Q: The target is bacterial integration host factor subunit beta: MTSTKRDIVKEVAARTGFDISTIQEIVDTMFETMSHGLAQDRNIEIRNFGIFKVKETESRTARNPKTGETITVPAKRHIHFKPGQEMKNKINKKTKLK

The starting antibody Fv, numbered sequentially along each chain, is: VH: EVQLVESGGGLIQPGGSLRLSCVVSGFTFGIYAISWIRQAPGKGLEWVSVIGSPANSKYADSVKGRFTISRDSSQNTLYLQMNSLRAEDTAVYYCARFILYSVAWGQGTLVTVSS VL: DIQMTQSPSPLSASVGDRVTITCQASQDVSDILNWYQQKPGKAPKLLIHDAGFLQAGVPSRFSGSGSGTDFTFTISSLQPEDIATYYCQQYMYYPQTFGGGTKVEIK

All structures and binding changes here are computed predictions, not observations.

Is the variant with heavy Y32R and light D31S, D50R and Y94K expected to keep, gain or lose binding?

A: It is likely to lose a great deal, and no reliable pose emerges. Originally, light Asp31 forms a salt bridge with target Arg6, and light Asp50 with Arg6 and Lys10. Removing both acids and adding positive charge probably repels this basic patch.

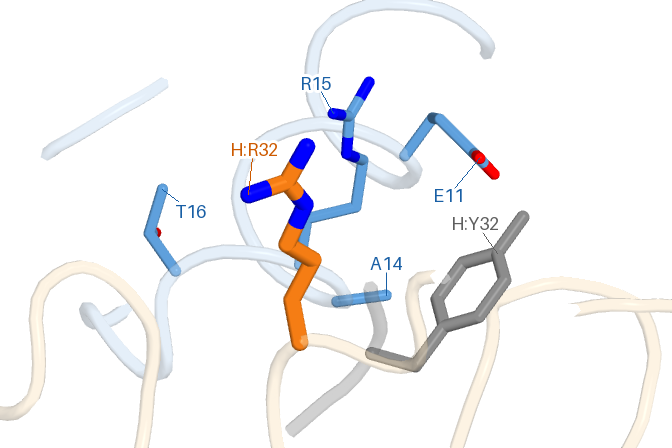
Heavy Y32R overlaid on the earlier pose near target Glu11 and Arg15, with the old side chain gray, the new orange and the target blue. The close-ups each come from a single predicted structure, whose polar contacts are dashed; some don't hold up in repeat predictions, and the text doesn't count them.

Q: After heavy F98L and light Y93W and Y94K, does the binder attach better?

A: No, it is predicted to attach less well. In CDR-L3, Trp93 still rests on target Ser21, but Lys94 covers only Asp19, where tyrosine spanned the Gly17–Phe18–Asp19 loop. Heavy Asn56 also loses contacts with that loop, and heavy Leu98 makes no lasting contact.

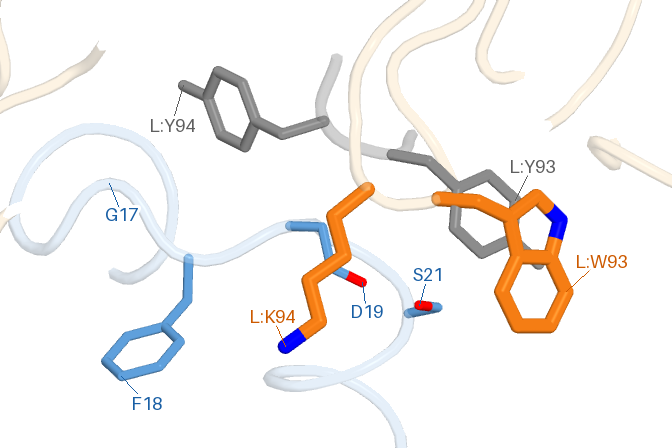
Light Y94K and Y93W beside target Phe18, Asp19 and Ser21.

Q: What do light Y91W and Y94R do to target engagement?

A: They probably weaken it. Light Trp91 keeps target Ile20 but loses tyrosine's hydrogen bond and packing with Lys10. Light Arg94 touches only Asp19, without a salt bridge to compensate.

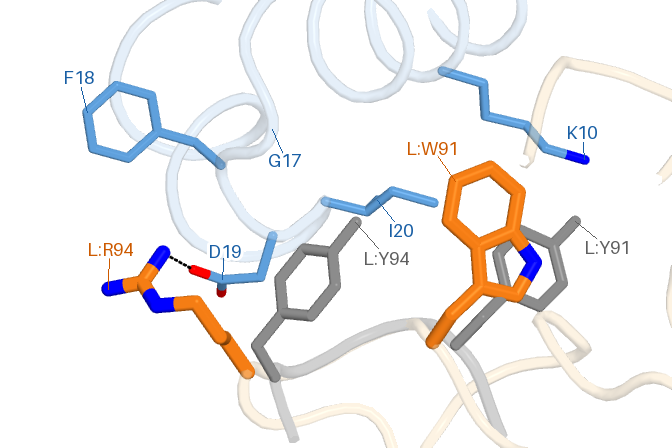
Light Y94R and Y91W near target Lys10, Asp19 and Ile20.

Q: How do heavy Y32P and light Y94E affect recognition?

A: Predicted recognition suffers. Heavy Tyr32 in CDR-H1 hydrogen-bonds to target Glu11 and lies against Glu11, Ala14 and Arg15, while proline only grazes that helix. Light Glu94 also puts a negative charge beside target Asp19.

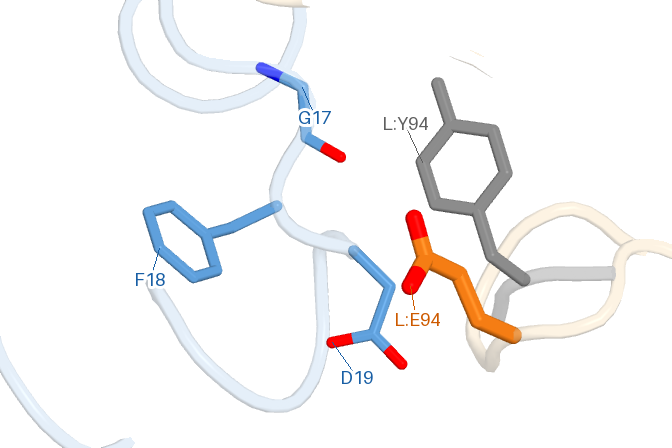
Light Y94E beside target Gly17, Phe18 and Asp19.

Q: Do heavy I31E and L100K with light M92F make a weaker binder?

A: No, a stronger one by prediction, and it becomes the current lead. Light Phe92 keeps methionine's contacts, adding packing on target Ile20 and backbone hydrogen bonding with Ser21. Heavy Lys100 in CDR-H3 settles against target Asp7, while heavy Glu31 only brushes Arg15. Both charges suit their neighbours, but no single change can take the credit.

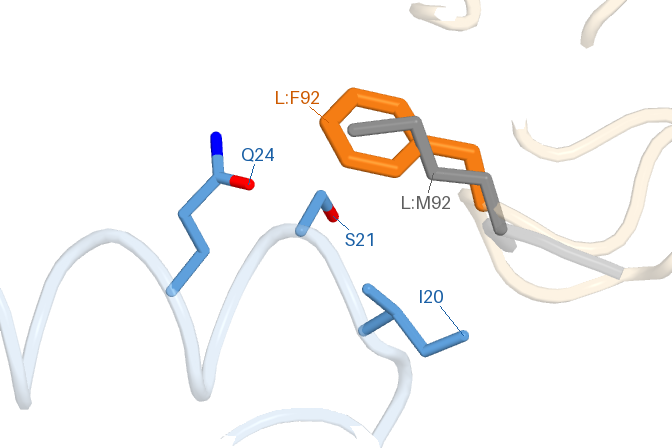
Light M92F near target Ile20, Ser21 and Gln24.

Q: Imagine the current lead with heavy K58R and K100A and light I32Y and Y91L. How would affinity compare?

A: Predicted affinity is comparable, so the lead stays. Light Tyr32 in CDR-L1 extends from target Ile20 to Arg6 and Lys10, and heavy Arg58 pairs with Asp19. However, light Leu91 drops the hydrogen bond to target Lys10, and heavy Ala100 leaves Asp7. Gains and losses may cancel.

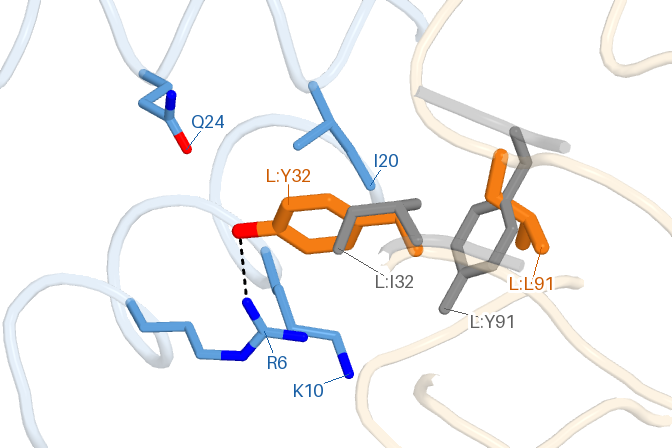
Light I32Y and Y91L near target Arg6, Lys10 and Ile20.

Q: Should light Y93H and Y94T keep, gain or lose binding?

A: They are likely to keep it, and neither is carried forward. Light His93 trades packing on target Ser21 for a hydrogen bond. Light Thr94 loses Phe18 but holds Asp19, suggesting that a ring is dispensable here.

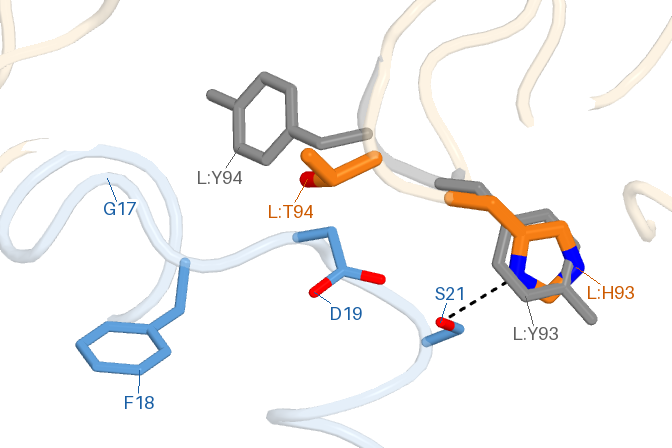
Light Y94T and Y93H beside target Phe18, Asp19 and Ser21.

Q: Does the binder attach better after heavy Y32F and Y101R?

A: No, less well in the prediction. Lacking the hydroxyl, heavy Phe32 loses the bond to target Glu11 and packs only against Arg15. Heavy Arg101 forfeits tyrosine's hydrogen bond to target Asp7 and finds no stable partner.

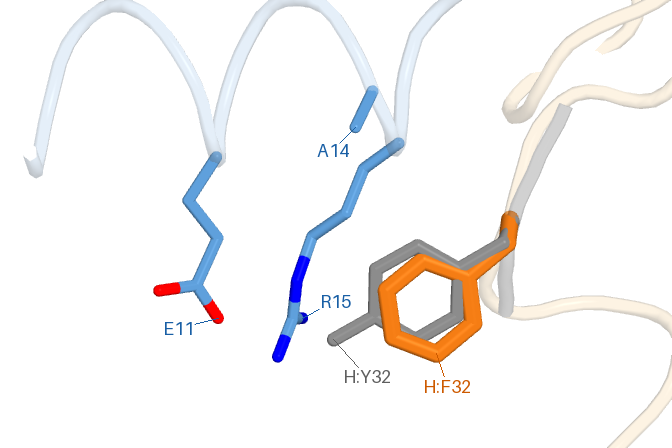
Heavy Y32F near target Glu11, Ala14 and Arg15.

Q: What follows for engagement from heavy A55G and light I32Y?

A: It is probably stronger, making this the current lead. Isoleucine reached only target Ile20, whereas light Tyr32 also packs along Arg6 and Lys10 and hydrogen-bonds to Arg6. A ring suits those long side chains. Heavy Gly55 makes no lasting contact but may help CDR-H2 settle, since heavy Ser53 and Pro54 gain contacts with target Arg15 and Thr16.

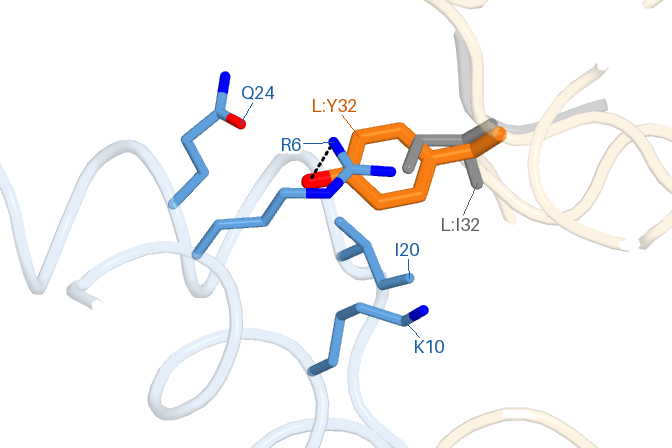
Light I32Y near target Arg6, Lys10 and Ile20.

Q: What is the effect of heavy A33P and G52S on recognition?

A: It is expected to suffer. Heavy Ala33 makes backbone hydrogen bonds with target Ala14 and Arg15, and proline, lacking an amide hydrogen, keeps only packing on Ala14. Neighbouring heavy Tyr32 loses Glu11 and Ala14, while heavy Ser52 merely skims the target.

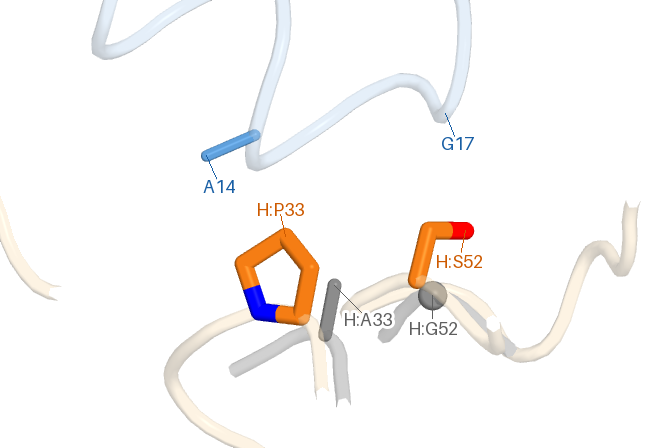
Heavy A33P and G52S near target Ala14 and Gly17, with the old binder overlaid on the new pose.

Q: Do heavy E31Q and S53D with light F92W weaken the binder?

A: Yes, it is predicted to be weaker, although light Trp92 keeps phenylalanine's contacts and adds target Gln24. Heavy Asp53 loses serine's side-chain bond to the Arg15 backbone, heavy Pro54 leaves Thr16, and heavy Gln31 removes a negative charge near Arg15. These losses may outweigh the larger ring.

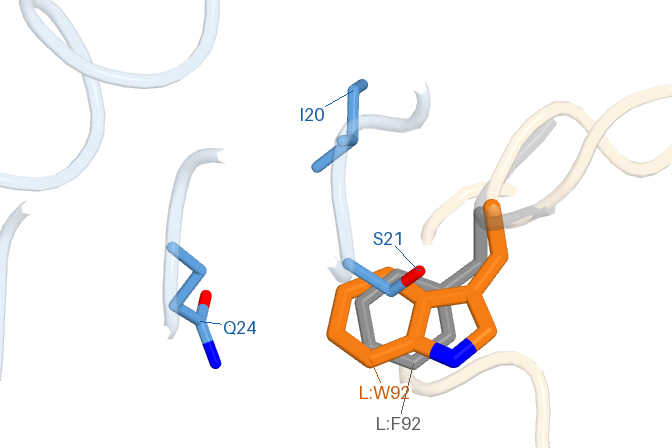
Light F92W near target Ile20, Ser21 and Gln24.

Q: With heavy K100E and light Y32W and Y94V, how would affinity compare with the current lead's?

A: It is modelled as roughly unchanged, so the lead stays. Light Trp32 preserves the packing but loses the hydrogen bond to target Arg6, and light Val94 keeps Asp19 but not Phe18. New bonds, from the heavy Glu100 backbone and light Tyr91 to target Lys10 and from heavy Lys58 to Asp19, may compensate.

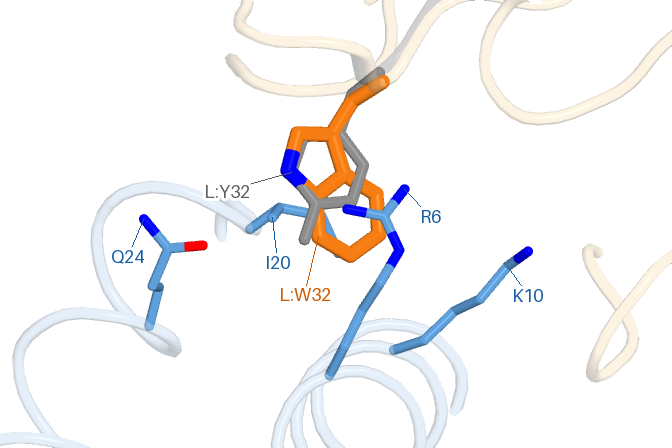
Light Y32W near target Arg6, Lys10 and Ile20.

Q: Is binding likely to be kept, gained or lost with heavy Y32N, G52K and P54L and light Y91K?

A: A large loss is likely, with no dependable pose to explain it. The changes remove rings that lie against the target's Glu11–Arg15 stretch, Thr16 and Ile20. Heavy Lys52 may also crowd a spot where glycine sits close to the target.

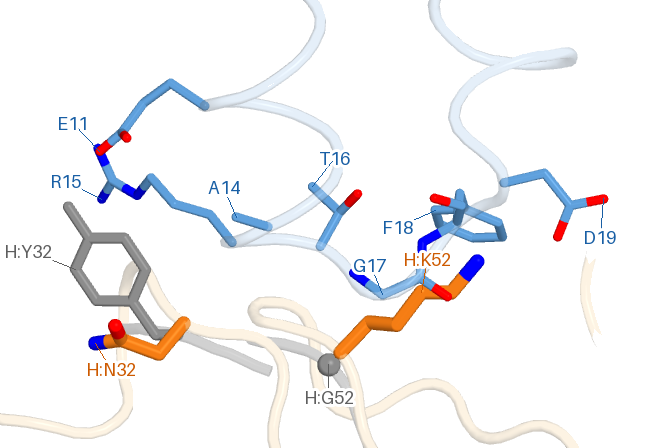
Heavy Y32N and G52K overlaid on the earlier pose near target Glu11, Arg15 and Gly17.

Q: Do light Y32H and Y93W make the binder attach better?

A: No, it is predicted to attach far less well, and its placement is uncertain. Histidine may be too short to replace light Tyr32 against target Arg6. Light Trp93 fitted against Ser21 in an earlier variant, so the size of the drop remains unexplained.

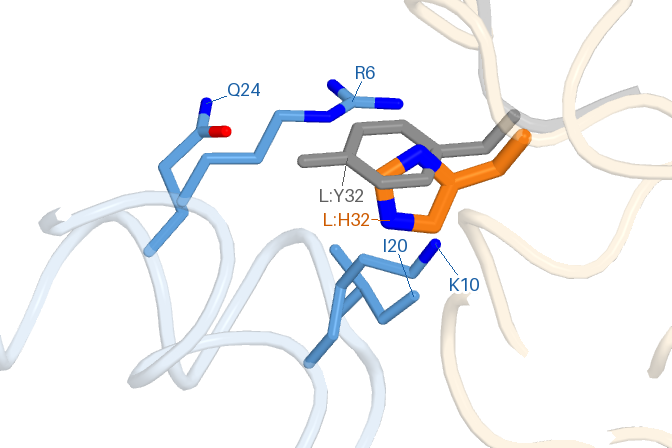
Light Y32H overlaid on the earlier pose near target Arg6, Lys10 and Ile20.

Q: What do heavy Y32V and light Y32H, F92Y and Y93T mean for engagement?

A: It is probably weaker. Heavy Val32 loses target Glu11 and scarcely reaches the helix. Light His32 retains Lys10 and Ile20 but misses Arg6. Light Tyr92 loses its hydrogen bonding with target Ser21, and light Thr93 shifts from Ser21 to Asp19.

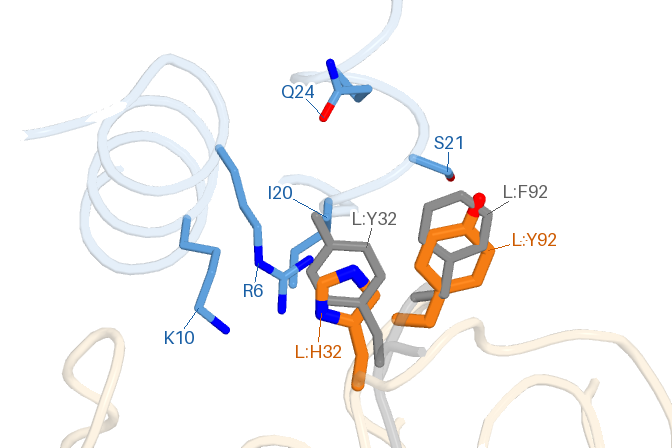
Light F92Y and Y32H near target Arg6, Ile20 and Ser21.

Q: How does recognition respond to heavy I99T and Y101N with light F53S and Y94N?

A: It is predicted to improve, and this becomes the current lead. Light Asn94 gives up target Phe18 but hydrogen-bonds to the Gly17 backbone, a good use for a short amide. Heavy Asn101 bonds to target Lys10, where tyrosine bonded to Asp7, perhaps freeing Asp7 for its new salt bridge with heavy Lys100. Heavy Thr99 only grazes Ala14, and light Ser53 makes no lasting contact.

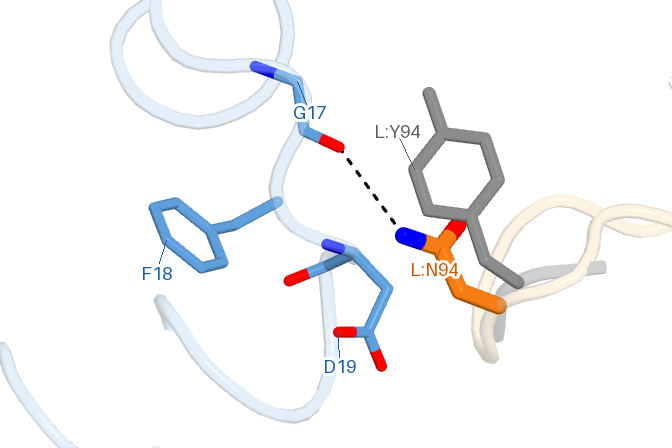
Light Y94N beside target Gly17, Phe18 and Asp19.

Q: Is the binder weaker with heavy F98W and K100Y and light D50W?

A: Yes, by prediction. Heavy Tyr100 and light Trp50 in CDR-L2 both pack against the target, but the salt bridges to Asp7, Arg6 and Lys10 disappear. Light Tyr32 also loses Arg6, and heavy Trp98 still only brushes Ala14. Bulk seems a poor substitute for paired charges here.

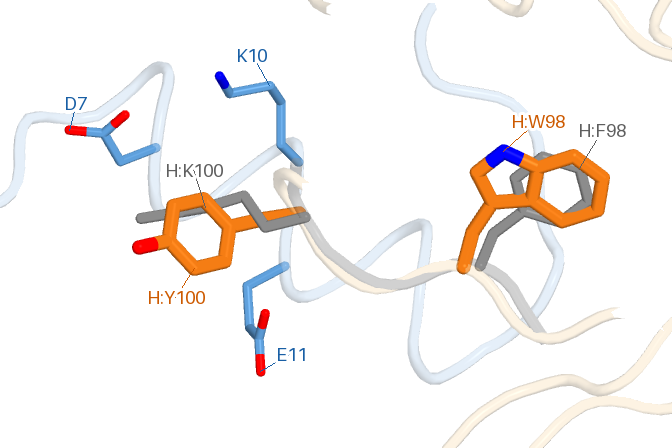
Heavy K100Y and F98W near target Asp7, Lys10 and Glu11.

Q: Which design is best overall?

A: The current lead, predicted to bind far better than the start. It carries heavy I31E, A55G, I99T, L100K and Y101N, and light I32Y, F53S, M92F and Y94N: VH: EVQLVESGGGLIQPGGSLRLSCVVSGFTFGEYAISWIRQAPGKGLEWVSVIGSPGNSKYADSVKGRFTISRDSSQNTLYLQMNSLRAEDTAVYYCARFTKNSVAWGQGTLVTVSS VL: DIQMTQSPSPLSASVGDRVTITCQASQDVSDYLNWYQQKPGKAPKLLIHDAGSLQAGVPSRFSGSGSGTDFTFTISSLQPEDIATYYCQQYFYNPQTFGGGTKVEIK

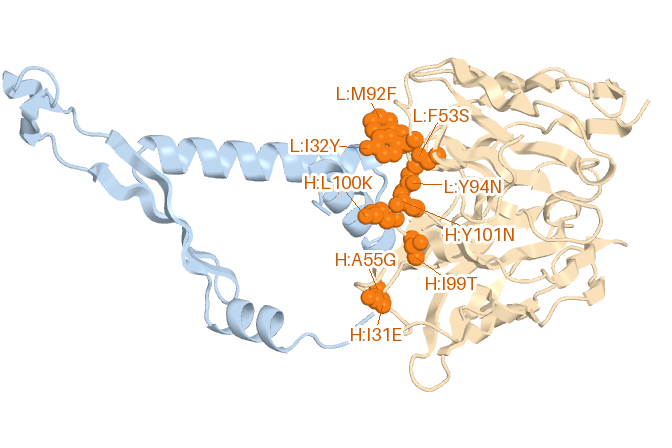
The final complex, target pale blue and binder pale orange, with changed side chains as orange spheres.

Q: What does this target want from a binder?

A: The predictions favor matched charges along the target's Arg6–Thr16 helix: acids at light 31 and 50 for Arg6 and Lys10, glutamate at heavy 31 for Arg15, and lysine at heavy 100 for Asp7, with heavy Asn101 bonding to Lys10.

They favor tyrosine at heavy 32 for target Glu11 and at light 32 for Arg6, where it can both pack and hydrogen-bond. Light Tyr91 and Phe92 cover target Ile20, heavy Ala33 and Ser53 bond to the helix's backbone, and a small, uncharged residue such as asparagine at light 94 suits the Gly17–Asp19 loop.

They disfavor replacing heavy Tyr32 or light Asp50, proline at heavy 33, histidine at light 32 and either charge at light 94. Because every variant combines changes, these preferences are inferences from the pattern.